# Fitting a nanobody to an AhpC/TSA protein

The target, an AhpC/TSA family protein from Rubrobacter, poses a problem of mixed chemistry. At this site, arginines and glutamates lie among aliphatic and aromatic side chains, so a binder must cover greasy surface without stranding charged groups away from water or a partner.

Target sequence: MALSPGTLAPFFSTIASGSGRRVSLRSCAGRPLVLVFHGRENAEVVQRVNRALRERYPRAEELTVASVIDLSFVPPLYWGVASMELDRAFRQAAAELPDGVDPKDYVVILPDWTGSTTRKYRARGARHEAVSVVVDADSTVLGTVEGDDPAEPILAALEGRSGGR

Starting nanobody (VHH): QVQLVESGGGLVQAGGSLRLSCAASGFTFSDYNVWWYRQAPGKEREWVAAIIVSLGVTWYADSVKGRFTISRDNAKNTVYLQMNSLKPEDTAVYYCNVAKTLFDLLGRNYWGQGTQVTVSA

Here is the predicted structure of the unmutated complex.
Amino acid sequence: MALSPGTLAPFFSTIASGSGRRVSLRSCAGRPLVLVFHGRENAEVVQRVNRALRERYPRAEELTVASVIDLSFVPPLYWGVASMELDRAFRQAAAELPDGVDPKDYVVILPDWTGSTTRKYRARGARHEAVSVVVDADSTVLGTVEGDDPAEPILAALEGRSGGR
Amino acid sequence: QVQLVESGGGLVQAGGSLRLSCAASGFTFSDYNVWWYRQAPGKEREWVAAIIVSLGVTWYADSVKGRFTISRDNAKNTVYLQMNSLKPEDTAVYYCNVAKTLFDLLGRNYWGQGTQVTVSA
Repeated sequence: MALSPGTLAPFFSTIASGSGRRVSLRSCAGRPLVLVFHGRENAEVVQRVNRALRERYPRAEELTVASVIDLSFVPPLYWGVASMELDRAFRQAAAELPDGVDPKDYVVILPDWTGSTTRKYRARGARHEAVSVVVDADSTVLGTVEGDDPAEPILAALEGRSGGR
Repeated sequence: QVQLVESGGGLVQAGGSLRLSCAASGFTFSDYNVWWYRQAPGKEREWVAAIIVSLGVTWYADSVKGRFTISRDNAKNTVYLQMNSLKPEDTAVYYCNVAKTLFDLLGRNYWGQGTQVTVSA
């Protein structure tokens, strides 16, 4: 069952891949947050979401967009290897950014090694179909969007344009 | 153009063996991580084996450990899945998948068309 709109978003704190920056619910407060939960198979959804959202919210201080990657299938023995691979993903995405921006603010990759964050956000199916959770500046859930083409519903939630009655 | 072609599937009796192949063109396998997935009718696609080529690491799902072996032949630009001691529950379409990183946020995560494996009781 998805998170109820109007409730406080679940707590999380994670070291972002590539940048090494600690990102938490608390550190994201003060601006809207979009968490895109996905797996290995549908990681391309992150690029589509970022591209579409940055057309409307071009600067990082307007909106945080973070991917949360469920890595619970990775045996702990191989977490080091997976981490190196995620660092490569960060550098790859950073290379597509315009000159003059700080990549750590625009490419936010949050490894979920145990699946705990994914579970707290009720996003267990994200390995196969992305689950996007939209959070306001006060850390309150605005809504949940399922699908691998979620940008327009996310924008609607951010702007208070929830599906009409 | 990146192309992946799986082959080697078929019908086999329980306890038998098959060797699947994933042949690549348009890139060099030594630069890519390779995954084998399978999907049975009406079930979610599941990961079964992987090779991380930059470090020479392989890993396996618990359901296939000790029975399946992933390997690579760089001269043929081909990855193999040796499947031994096959069980009816191994029946599925098997797919190979490649990506330069574990996750490719730019959509460079390529799939083959799949090869059917059917294990009869």

Every structure and every effect on binding described here is predicted by computation, not measured. Residues are numbered sequentially along each chain, not by an antibody scheme. Each design is built on and compared with the best so far, called the template.

## The middle of CDR3

The first design makes the replacement Leu102Met. The binder's Leu102 rests against target Ala82 and Glu85, and its backbone hydrogen-bonds to target Arg40 and Glu85. The result is a predicted gain, and this design becomes the template. Methionine keeps those contacts and adds target Phe73, probably because its flexible, unbranched chain reaches farther.

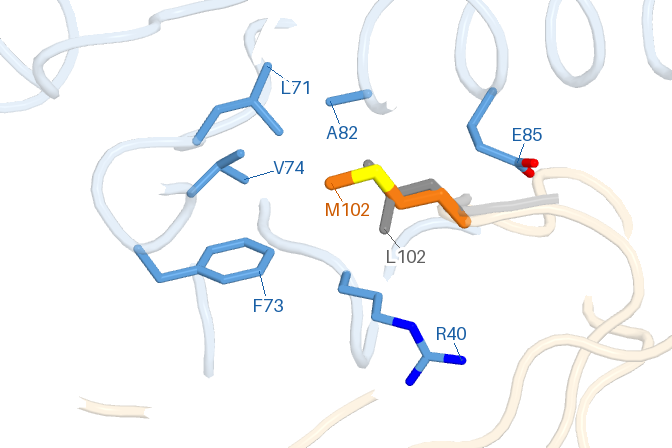
Leu102Met near target Arg40, Phe73, Ala82 and Glu85, with the old side chain gray, the new one orange and target residues blue. The close-ups each come from a single predicted structure, whose polar contacts are dashed; a bond that most other predictions lack is treated as absent in the text.

Next comes Leu105Tyr, at a leucine that touches target Ala43 and Ala89 and makes a backbone hydrogen bond to target Gln92. This is predicted to boost binding and is carried forward. Tyrosine keeps both alanine contacts and reaches target His38, Val46, Ser67 and Ile109, hydrogen-bonding to Ser67, although the binder's Met102 loses Phe73. The ring seems to fill a largely nonpolar pocket between helices and strands, with a polar partner for its hydroxyl.

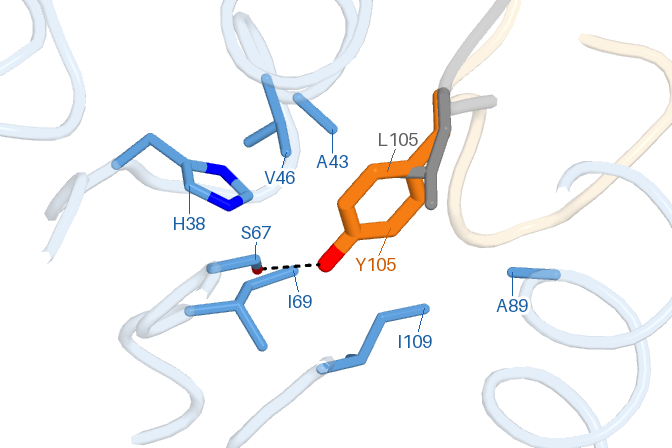
Leu105Tyr among target His38, Ala43, Val46, Ser67, Ala89 and Ile109.

The following design pairs Tyr105Ile, in that pocket, with Asn109Arg, at a CDR3 residue that only grazes target Glu44. A large loss is predicted, and the template stays. No reliable binding pose emerges. Isoleucine lacks tyrosine's reach and hydroxyl, but the effects of the two replacements cannot be separated.

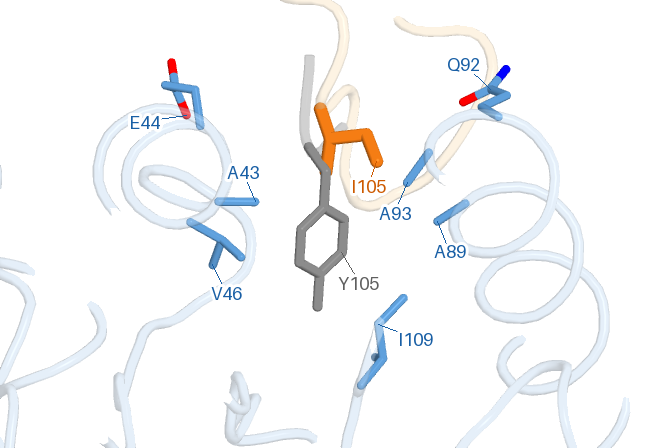
Tyr105Ile near target Ala43, Val46, Ala89 and Ile109.

Leu106Arg replaces a leucine lying loosely beside target Gln47, Gln92 and Glu96. It is computed to be unfavorable and is set aside. The arginine does form a salt bridge with Glu96, but an exposed ion pair may not repay the cost of shedding water and immobilizing a long side chain.

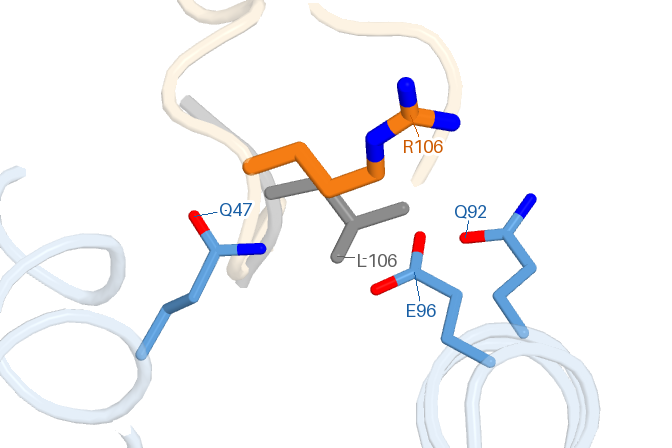
Leu106Arg beside target Gln47, Gln92 and Glu96.

In Asp104Tyr, the outgoing aspartate just brushes target Ala43 and Glu44. The replacement is predicted to diminish binding and is dropped. The tyrosine lies against target Glu41 and Glu44, and the binder's Met102 and Tyr105 gain contacts. However, hydrogen bonds from binder Glu44 to target His128 and from binder Ser54 to target Glu85 vanish, as does binder Trp59's contact with target Val74. A local addition apparently unsettles distant parts of the interface.

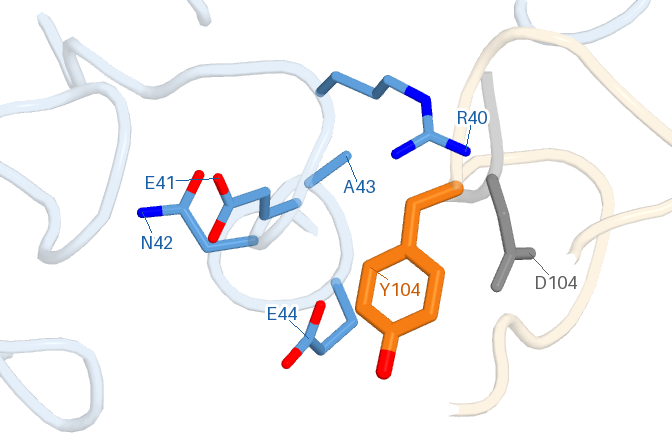
Asp104Tyr near target Glu41, Ala43 and Glu44.

Tyr105Thr changes the residue that spans the target's pocket from Ala43 to Ser67. The design shows a large predicted loss, so tyrosine stays. Threonine touches only Ala43: it has a hydroxyl, but is presumably too short to deliver it to Ser67 or fill the space.

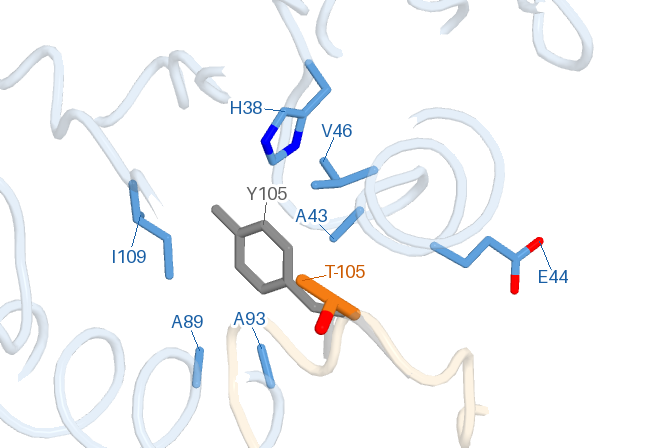
Tyr105Thr near target His38, Ala43, Val46 and Ala89.

## Around the target's Arg40 and Glu85

Asn97Tyr replaces a residue at the base of CDR3 that hydrogen-bonds to target Arg40. It is predicted to be very harmful and is not kept. Tyrosine only skims target Arg40 and Glu41. The binder's Tyr105 and Leu106 gain contacts, but backbone hydrogen bonds from binder Met102 to target Arg40 and from binder Arg45 to target His128 disappear. The ring probably disrupts a polar arrangement that the compact amide supports.

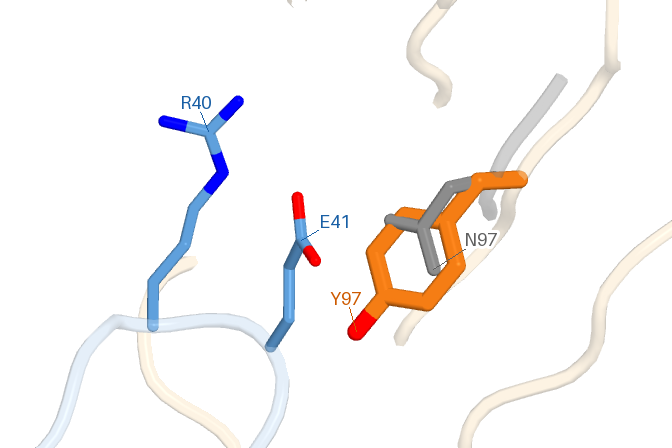
Asn97Tyr beside target Arg40 and Glu41.

In CDR2, Ser54Asn alters a residue hydrogen-bonded to target Glu85. The replacement is predicted to be harmless but brings no clear gain, so the template keeps serine. Asparagine also bonds to Glu85, suggesting that either small donor will serve.

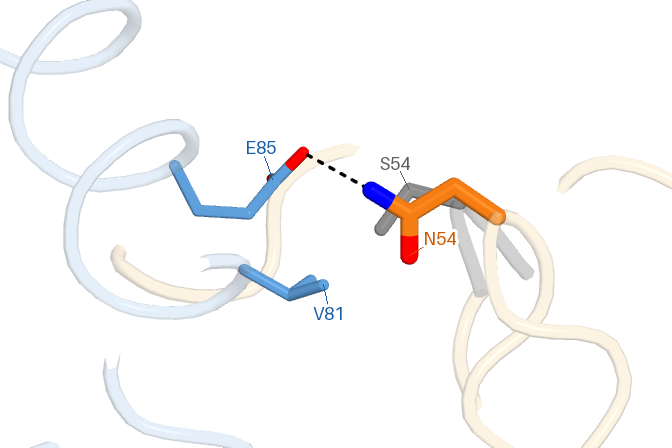
Ser54Asn near target Val81 and Glu85.

Another design combines Trp35Asp with Gly107Leu. The CDR1 tryptophan lies against target Arg40 and Phe73, while the CDR3 glycine has only slight contact with target Glu44. The pair is computed to be strongly unfavorable and is discarded. Aspartate makes a salt bridge with Arg40 and leucine meets target Glu44, but binder Asn97 loses its bond to Arg40 and binder Trp47 loses Phe73. Burying a charge or stiffening the loop could be responsible; neither replacement is tested alone.

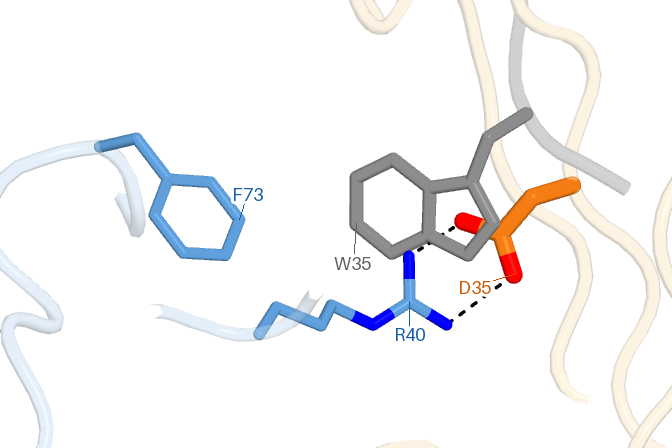
Trp35Asp beside target Arg40 and Phe73.

## The hydrophobic contacts of CDR2 and CDR3

Trp59His comes together with Gly107Ser. The CDR2 tryptophan covers target Phe73, Val74 and Tyr78, and the glycine again sits at the fringe of target Glu44. Binding is predicted to diminish sharply, leaving the template unchanged. The complex cannot be modelled with confidence. Histidine offers less nonpolar surface, but this design also removes the binder's Gly107, so the cause stays open.

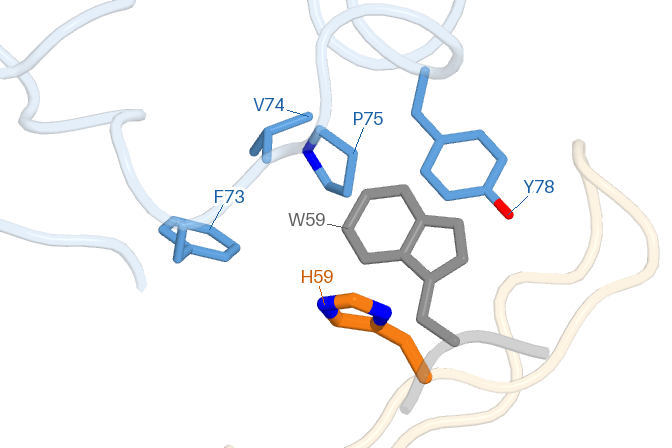
Trp59His near target Phe73, Val74, Pro75 and Tyr78.

Tyr105Gly removes the side chain that sits among target His38, Val46, Ser67 and Ile109. A large predicted loss follows, and the design is set aside. Glycine makes only glancing contact with target Ala43, Glu44 and Gln47, and binder Glu44 parts from target His128. The emptied pocket is the likely cause, perhaps compounded by a looser backbone.

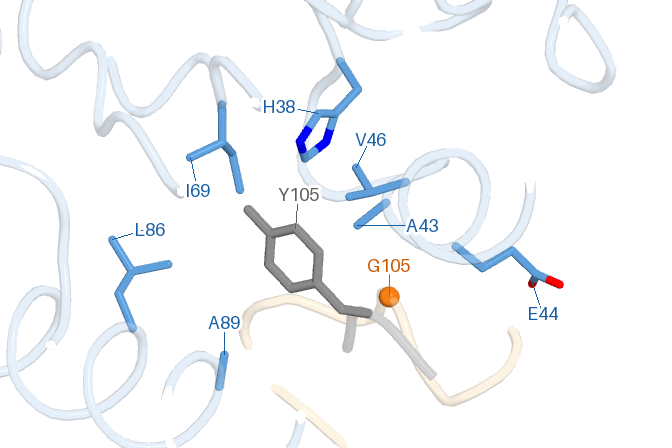
Tyr105Gly near target His38, Ala43, Val46 and Ala89.

With Phe103Arg, the outgoing ring is nestled among target Arg40, Ile69, Leu71, Ala82, Glu85 and Leu86. This is predicted to be severely harmful, and phenylalanine is retained. No dependable pose is found. Although Glu85 is close, a positive charge seems ill suited to a mostly greasy hollow bordered by Arg40.

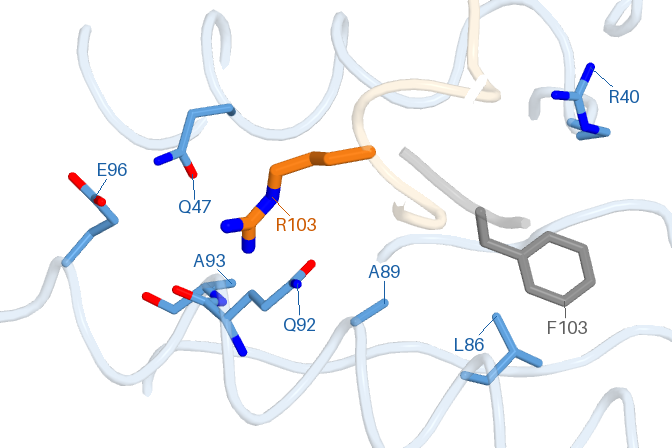
Phe103Arg, laid onto the template's pose, near target Arg40, Leu86, Ala89 and Gln92.

## CDR1 and the length of CDR3

Trp35Leu is now paired with Leu106Arg. In the template, the tryptophan contacts target Arg40 and Phe73, and the leucine lightly touches target Gln47, Gln92 and Glu96. Together they give a predicted gain, and both enter the template. Leu35 keeps the Arg40 contact, while Arg106 adds a hydrogen bond to Gln92 alongside its salt bridge with Glu96. Binder Met102 regains Phe73 and binder Trp59 reaches target Val81, though binder Arg45 loses its backbone bond to target His128.

Since Leu106Arg alone is computed to be unfavorable on the same template, the gain appears to need Leu35, perhaps because the smaller residue lets its neighbors settle. Whether Trp35Leu would suffice alone is untested.

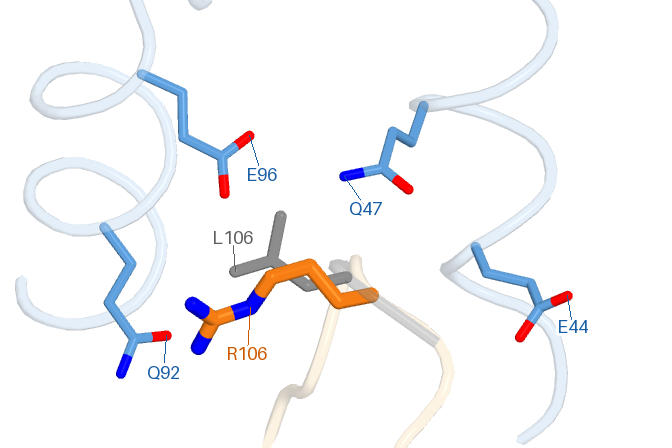
Leu106Arg, in the design that also carries Trp35Leu, beside target Gln47, Gln92 and Glu96.

Ala99Lys changes a small CDR3 residue at the edge of target Arg40. It is computed to be highly unfavorable and is dropped. The design has no trustworthy pose, but crowding and repulsion from Arg40 are plausible reasons.

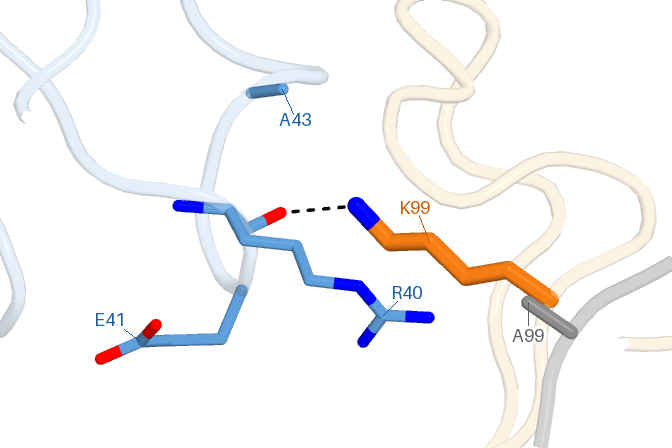
Ala99Lys near target Arg40, Glu41 and Ala43.

Tyr105Gly is tried on the updated template, where tyrosine still occupies its pocket and bonds to target Ser67. The predicted loss is again large, and tyrosine remains. This time no convincing pose is obtained, consistent with the ring anchoring the loop.

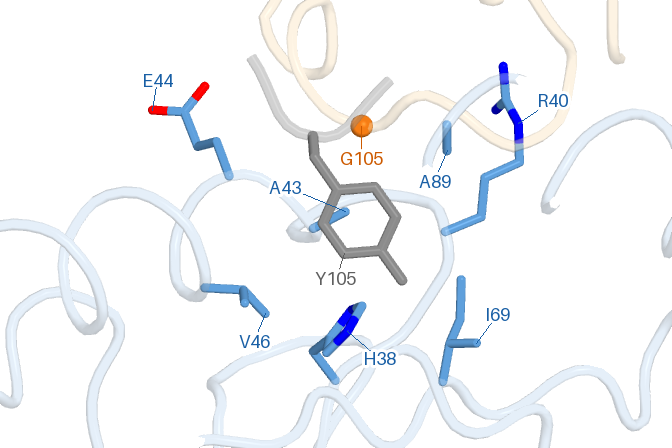
Tyr105Gly, laid onto the template's pose, near target His38, Ala43, Val46 and Ile69.

Lys100Arg swaps a CDR3 lysine that hardly reaches target Arg88. Predicted binding is essentially unchanged, and the template stands. The arginine makes no lasting target contact, although binder Arg45 gains a salt bridge with target Glu41. The position probably faces mostly solvent.

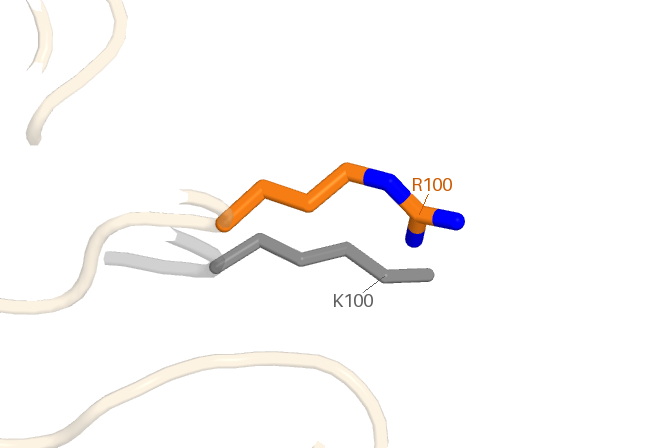
Lys100Arg, with no target residue close enough to be drawn.

## The whole interface

The best design carries Trp35Leu, Leu102Met, Leu105Tyr and Leu106Arg. It shows a large predicted gain over the starting nanobody, and its interface is modelled with confidence.

Final sequence: QVQLVESGGGLVQAGGSLRLSCAASGFTFSDYNVLWYRQAPGKEREWVAAIIVSLGVTWYADSVKGRFTISRDNAKNTVYLQMNSLKPEDTAVYYCNVAKTMFDYRGRNYWGQGTQVTVSA

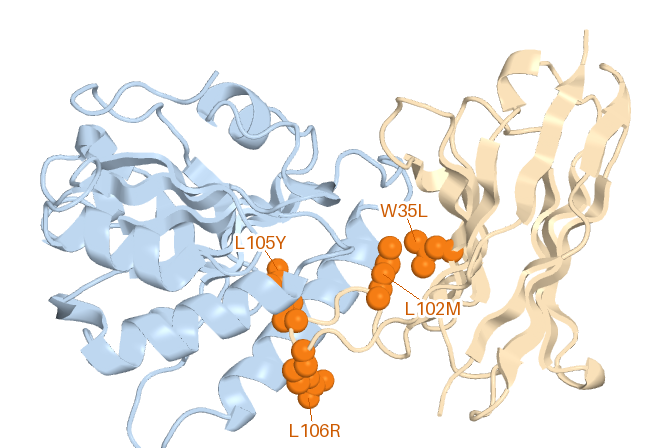
The final complex, with the target pale blue, the binder pale orange and side chains that differ from the start as orange spheres.

The predictions favor two aromatic anchors in CDR3: Phe103 against target Ile69, Leu71 and Leu86, and Tyr105 reaching through its pocket to target Ser67. Beside them, binder position 102 favors flexible, nonpolar methionine. The binder's Trp47, Leu55, Val57 and Trp59 cover the target's hydrophobic stretch from Phe73 to Val81, though none is tested singly.

Target Arg40 appears to want neutral hydrogen-bond partners, supplied by the binder's Tyr37, Asn97 and Met102 backbone, while target Glu85 accepts a small donor at binder position 54. Leucine at binder position 35 and arginine at 106 are favored as a pair.

The predictions argue against shrinking binder position 105, putting a positive charge at 99 or 103, or placing a bulky ring at 97 or 104. Binder Gly107 is prudently kept, although it is only changed alongside other residues. A new salt bridge does not by itself promise a predicted gain, so weigh each added contact against what shifts elsewhere.